# Designing a minibinder against a bacteriocin immunity protein

The target is a bacteriocin immunity protein from Companilactobacillus.

Target sequence: MSNEKKMAELAKINELLEKLNKSVSKDDMSVKSAIQATYNQINKPEKDTQKYKQVPEAVQDLNRKLQNMAVAKKYHFSEEQNKVLNQLQSSSRGSLLGGSIGIINGAVFH

Starting binder: SDAFEQFLKRQIEQLAKGTGDKFVIRTRINDLIDLYLKKQAAAVAAAGDDDDDEDEIEEILQYADYLAQMLQRYIDELLAQQ

Folding the sequences together gives this model.
Amino acid sequence: MSNEKKMAELAKINELLEKLNKSVSKDDMSVKSAIQATYNQINKPEKDTQKYKQVPEAVQDLNRKLQNMAVAKKYHFSEEQNKVLNQLQSSSRGSLLGGSIGIINGAVFH
Amino acid sequence: SDAFEQFLKRQIEQLAKGTGDKFVIRTRINDLIDLYLKKQAAAVAAAGDDDDDEDEIEEILQYADYLAQMLQRYIDELLAQQ
């Protein structure tokens, strides 16, 4: 996947996180905190190529936290929020699969 | 393919016995999809033809979109019957 497509995916992920954050009431502090932690994990590196590499783990961690809240019945996600979360996971698959290819080709970190 | 899709439908049915929350069901199903896709991407890379890898990864991503859309409709239909 080209660097241009990777940066477009990163931009879409950040857009979806912002949309999700706006859809959640500030009184739902646990959900807000999980979204913020995801954003911070992705955007902590200075280089955009390193931000892109954070995406699959950050999104998986977000989904795990939110699923735990839903199973415990501490939060119920609206139809709008479900749509955004579905788009978030769908949009992260490029980076998820790209990481798998990089590991197998062995060119990266020993 | 058809066997994996049928497996996912059975998983949806089992999950729906325990919860009516579509986010919980959808998230679990998407995790199973992602595990399967990672195996397919690893197989593509192991086959070793770099020229074909991007096209094959795109096919995997298109299949993921198909599964996600079809299974979302299945989840909605199943929960509406309750």
């Amino acid at each position: 996947m080209s660097n241009e497509k990777k940066m477009a995916e990163l931009a879409k992920i950040n857009e979806l996180l912002e949309k999700l954050n706006k859809s959640v009431s500030k009184d739902d502090m646990s959900v807000k905190s999980a979204i913020q932690a995801t954003y911070n994990q992705i955007n902590k590196p200075e280089k955009d190529t390193q931000k892109y590499k954070q995406v699959p783990e950050a999104v998986q961690d977000l989904n795990r936290k939110l699923q735990n809240m839903a199973v415990a019945k501490k939060y119920h996600f609206s139809e709008e929020q479900n749509k955004v979360l579905n788009q978030l996971q769908s949009s992260s698959r490029g980076s998820l699969l790209g990481g798998s290819i990089g590991i197998i080709n062995g060119a990266v970190f020993h | 393919s058809d066997a994996f899709e049928q497996f996912l439908k059975r998983q949806i049915e089992q999950l729906a016995k325990g919860t009516g929350d579509k986010f919980v069901i959808r998230t679990r199903i998407n995790d199973l999809i992602d595990l399967y896709l990672k195996k397919q991407a690893a197989a593509v890379a192991a086959a070793g033809d770099d020229d074909d890898d991007e096209d094959e990864i795109e096919e995997i991503l298109q299949y993921a979109d198909y599964l996600a859309q079809m299974l979302q409709r299945y989840i909605d239909e199943l929960l509406a019957q309750q």

Every structure and binding effect described here is a computational prediction, not a measurement.

## Helix 2 and its neighbours

Step 1. For K22H+R26T, the model expects binding to hold. The binder gives up Lys22's salt bridge to target Glu79 and Arg26's hydrogen bonds to target Asn82 and Asn86. New hydrogen bonds from binder Asn30 and Asp31 may compensate. The template, the best design so far and the basis of each step, remains the starting binder.

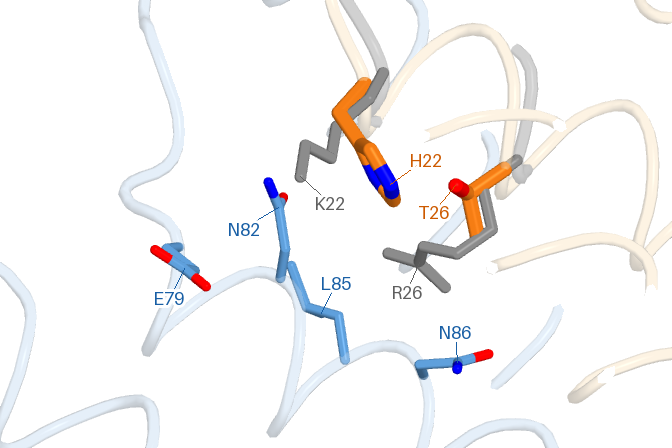
K22H+R26T near target Glu79, Asn82 and Asn86, with old side chains gray, new ones orange and target residues blue. Dashes in these pictures mark polar contacts in a single prediction; the text counts only contacts that most of the models share.

Step 2. I'd call D21L+R26L a heavy loss in predicted binding. Binder Leu21, in a loop, settles against target Ala70, while binder Phe23 and Val24 lose touch with it. Binder Leu26 cannot replace arginine's hydrogen bonds. Either mutation could be responsible, and neither is kept.

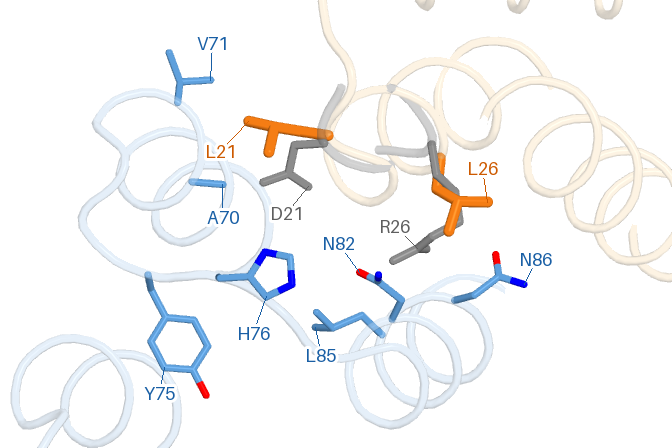
D21L+R26L near target Ala70, His76, Asn82 and Asn86.

Step 3. Per the model, binding after N30W moves downward from the template. The indole lies against target Leu85, Asn86 and Gln89 and hydrogen-bonds to Asn86, but asparagine's bond to target Arg93 goes. Binder Phe23, Val24 and Arg26 also lose contacts, suggesting that the bulky ring unsettles its helix.

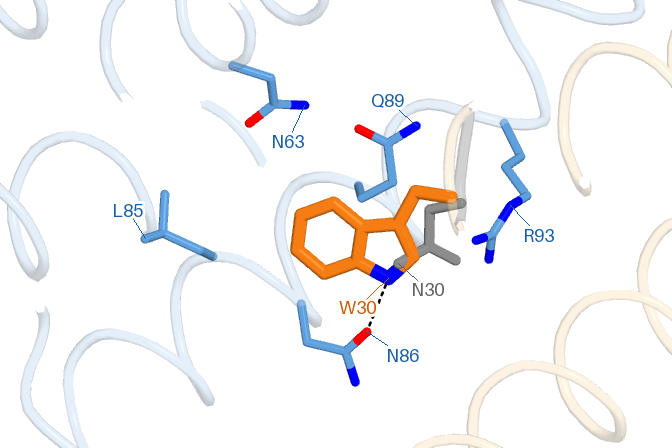
N30W beside target Leu85, Asn86, Gln89 and Arg93.

Step 4. For I33R+L61G, the computed call is greatly weakened binding. The model cannot place this variant reliably, so its contacts are unknown. In the template, binder Ile33 grazes target Arg93, and Leu61 on binder helix 3 rests against target Arg93 and Leu97. Arginine might repel Arg93, while glycine removes a packing side chain and may destabilize the helix.

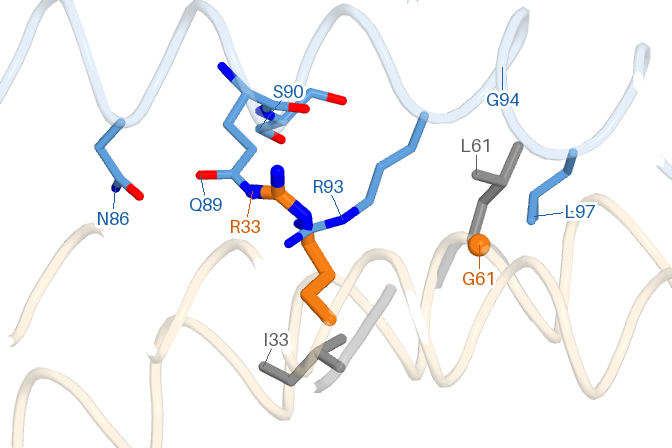
I33R+L61G laid onto the template's pose, near target Arg93, Gly94 and Leu97.

## Helices 2 and 3 around target Leu96 and the target's N-terminus

Step 5. Should K38V+A68V be adopted, the target is predicted to be held more tightly. Binder Val38 meets target Leu96 as lysine did, plausibly suiting that nonpolar surface better. Val68 on binder helix 3 only brushes target Asn86, Ser90 and Arg93. Binder Glu54 gains contact with target Met1, and binder Ile57 with target Leu97. The mutations' effects cannot be separated, and both enter the template.

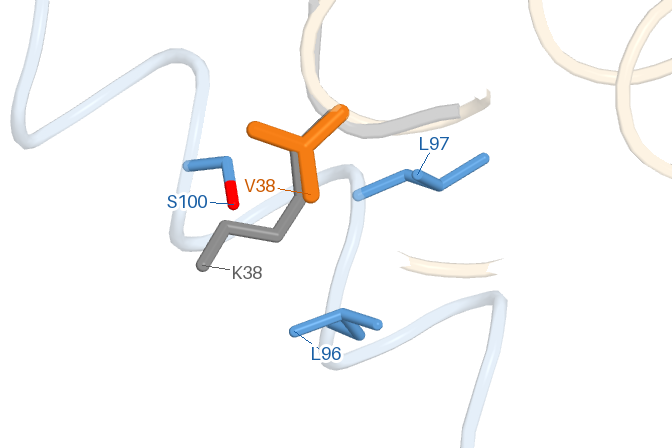
K38V beside target Leu96, Leu97 and Ser100.

Step 6. For E58D, the model expects binding to stay about level. Neither acid makes a lasting target contact from this spot on binder helix 3, which probably explains the indifference. The template keeps Glu58.

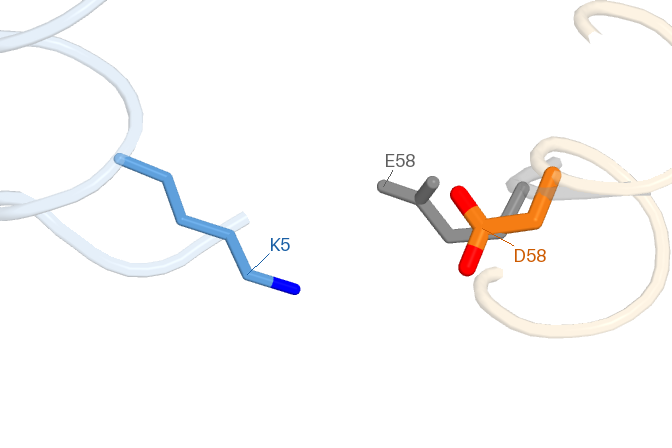
E58D with target Lys5.

Step 7. I'd call D21L+E54N a loser for predicted binding. Binder Asn54 still touches target Met1 but lacks glutamate's hydrogen bond to the backbone of target Ser2. Binder Leu21 again takes up target Ala70 as binder Phe23 and Val24 lose it. Leucine may be competing with its neighbours, though it is never tested alone.

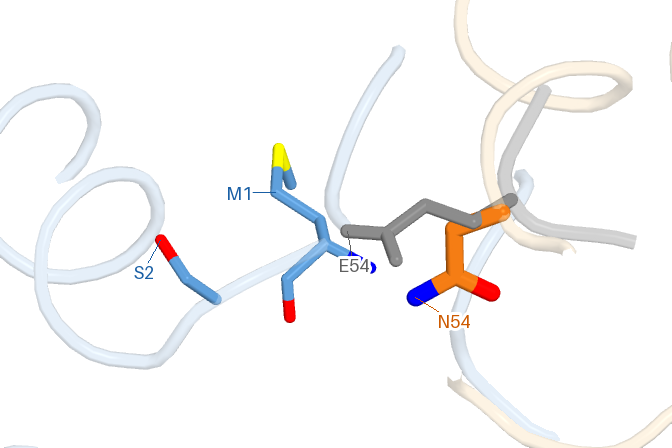
E54N beside target Met1 and Ser2.

Step 8. Per the model, V38N moves binding downward. Asparagine trades valine's contact with target Leu96 for a hydrogen bond to target Ser100, and the contacts that binder Glu54 and Ile57 gained in step 5 disappear. Nonpolar packing seems worth more here than a hydrogen bond that must compete with water.

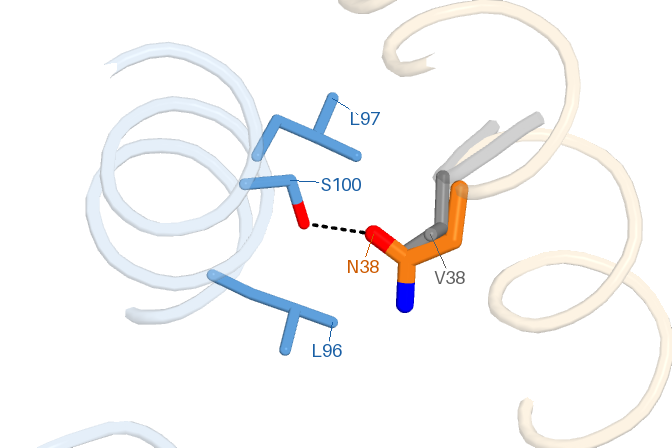
V38N near target Leu96, Leu97 and Ser100.

## From target Ala70 to the polar patch around Asn86 and Arg93

Step 9. For V24S, the predicted verdict is much weaker binding than the template's. Binder Val24 covers target Ala70 and Val71, whereas serine merely grazes target Gln67. Binder Phe23 and Thr27 lose contacts too, so valine probably helps seat this end of helix 2.

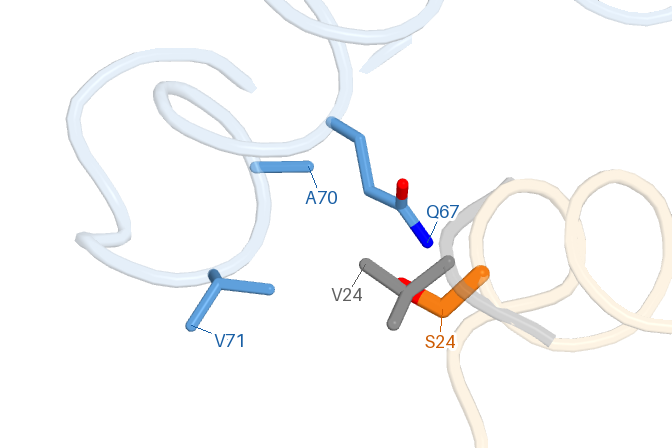
V24S facing target Gln67, Ala70 and Val71.

Step 10. Should I33E+E54F be adopted, the target is expected to be held about as tightly. Binder Glu33 forms a salt bridge with target Arg93, but binder Asn30 loses its hydrogen bond to that residue. Binder Phe54 lies against target Met1 and Lys5, giving up the bond to target Ser2. Gains and losses may cancel, and the template stands.

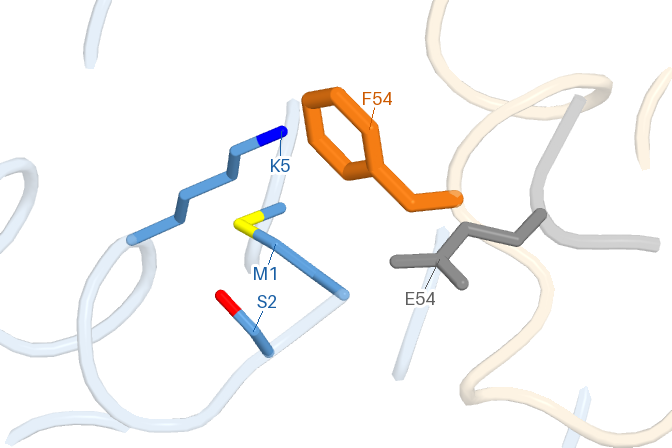
E54F near target Met1, Ser2 and Lys5.

Step 11. For K22Y+L37Q, the model expects binding to fall sharply. Binder Tyr22 exchanges the salt bridge to target Glu79 for packing against target Asn82 and a hydrogen bond to Asn86. Binder Gln37 presses a polar side chain against target Leu97, which leucine touched lightly, and binder Ala41, Glu54 and Ile57 lose contacts. Since step 1 tolerates losing that salt bridge, disturbed nonpolar packing is a plausible cause, but neither mutation is isolated.

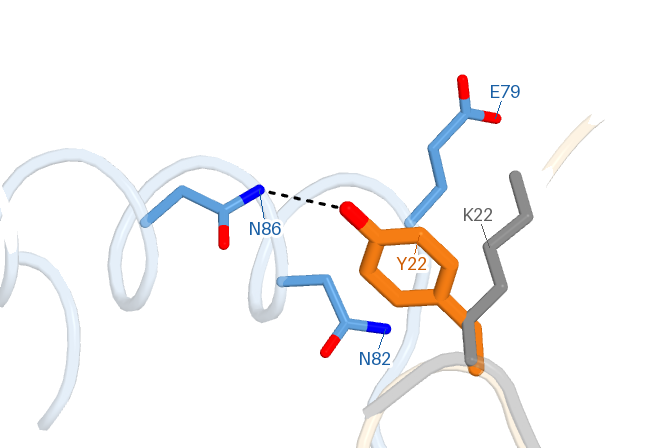
K22Y beside target Glu79, Asn82 and Asn86.

Step 12. I'd call N30F neutral for predicted binding. The ring rests on target Asn86 and Gln89, perhaps offsetting the lost hydrogen bond to target Arg93. Unlike the larger tryptophan, it costs its neighbours no contacts. The template keeps Asn30.

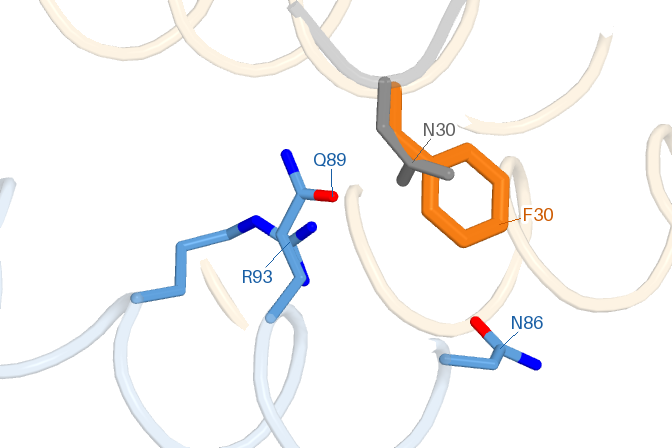
N30F near target Asn86, Gln89 and Arg93.

Step 13. Per the model, binding after R26Q moves strongly upward. In the template, binder Arg26 lies along target Leu85 and Asn86 and hydrogen-bonds to Asn86. Glutamine fits against target Asn82 and Asn86 and bonds to the Asn82 backbone, while binder Thr27 and Ala64 gain contact with target Asn63 and Arg93, respectively. A shorter, neutral side chain may let the helices sit closer. Gln26 joins the template.

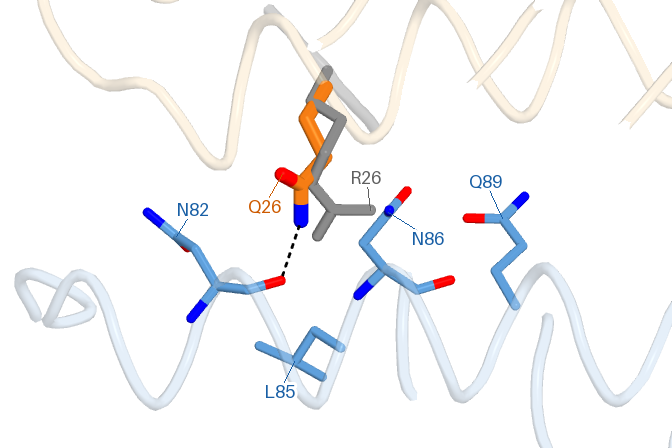
R26Q beside target Asn82, Leu85 and Asn86.

## Along helix 2, between target Phe77 and Ile101

Step 14. For F23G, the computed call is weaker binding. Binder Phe23 nestles among target Leu66, Gln67, Phe77 and Leu85, whereas glycine only skims target Gln67 and Asn82. Emptying this largely hydrophobic pocket is the likely cost, and glycine may also loosen the helix.

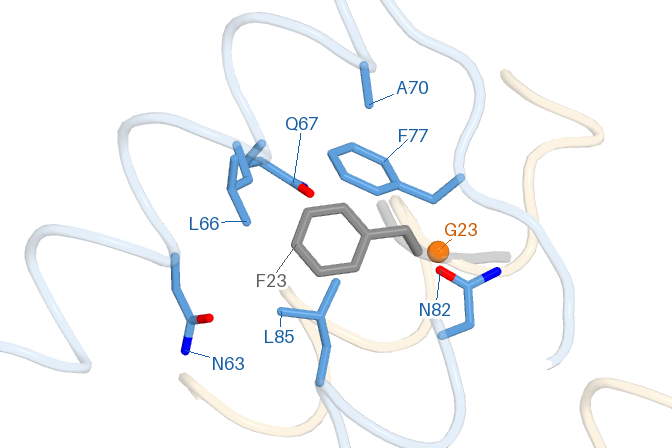
F23G among target Leu66, Gln67, Phe77 and Leu85.

Step 15. Should Q26N+A41V be adopted, the target is predicted to be held far more weakly. Binder Asn26, a methylene shorter than glutamine, loses the hydrogen bond to the backbone of target Asn82. Binder Val41 keeps alanine's contacts with target Leu97 and Ile101, but binder Ala45 parts from Ile101. Lost reach, added bulk or both could be responsible.

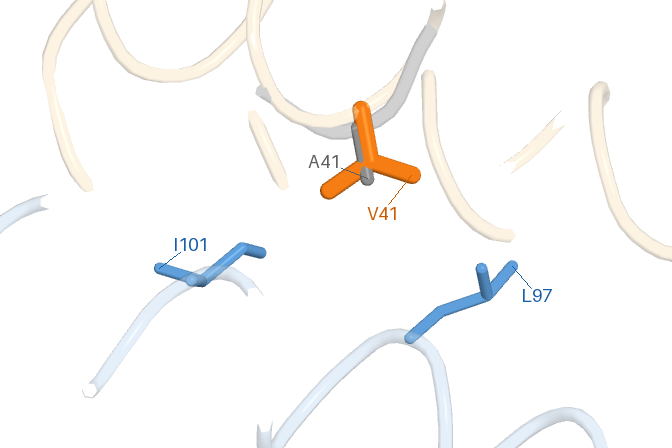
A41V beside target Leu97 and Ile101.

Step 16. For L37M, the model expects binding to hold. Methionine meets target Leu97 as leucine does, and although binder Ala41 and Ala45 lose some packing, another hydrophobic side chain appears acceptable here. The template keeps Leu37.

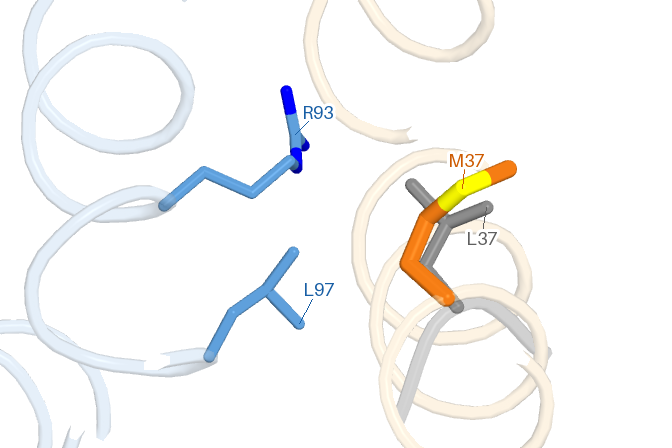
L37M near target Arg93 and Leu97.

Step 17. I'd call T27V neutral for modelled binding. Valine resembles threonine in shape and sits against the same target residues, Asn63 and Gln67, so the hydroxyl seems dispensable. The template keeps Thr27.

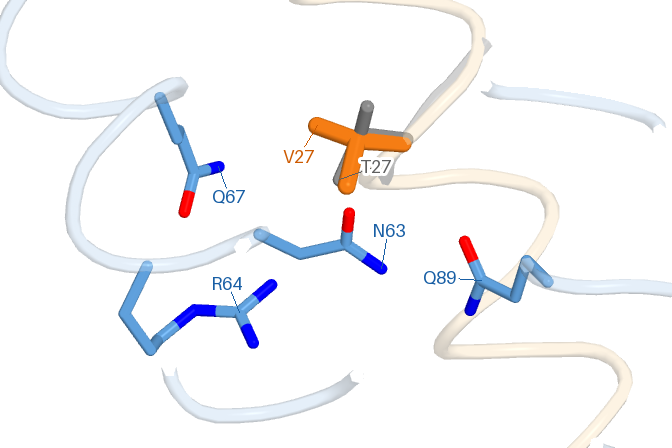
T27V beside target Asn63 and Gln67.

## The whole interface

The best design carries R26Q+K38V+A68V. It is predicted to bind far better than the starting binder, and its interface is modelled with confidence.

Final binder: SDAFEQFLKRQIEQLAKGTGDKFVIQTRINDLIDLYLVKQAAAVAAAGDDDDDEDEIEEILQYADYLVQMLQRYIDELLAQQ

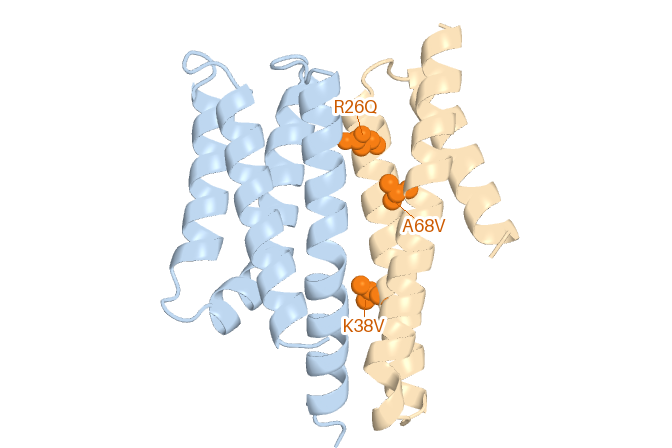
The final complex, with the target pale blue, the binder pale orange and the side chains of R26Q+K38V+A68V as orange spheres.

The predictions favor a binder whose helix 2 is nonpolar at both ends of its contact face and largely polar between. At one end, an aromatic Phe23 fills the pocket by target Phe77, and Val24 covers target Ala70 and Val71. In the middle, binder Gln26 offers a neutral amide that reaches the backbone of target Asn82. Binder Asp34, never varied, pairs with target Arg93.

At the other end, the predictions favor hydrophobic side chains against target Leu96, Leu97 and Ile101. The binder supplies Val38, leucine or methionine at 37, and the small Ala41 and Ala45, backed by Ile57 and Leu61 on helix 3. There is latitude at binder positions 27, 30 and 58, which accept valine, phenylalanine and aspartate, respectively.

The predictions disfavor glycine at binder position 23, serine at 24, tryptophan at 30 and asparagine at 38. Leucine at 21, glutamine at 37 and glycine at 61 are also suspect, as is asparagine at 26, though these appear only in paired mutations. Overall, they argue against adding a contact at the expense of the nonpolar packing at either end.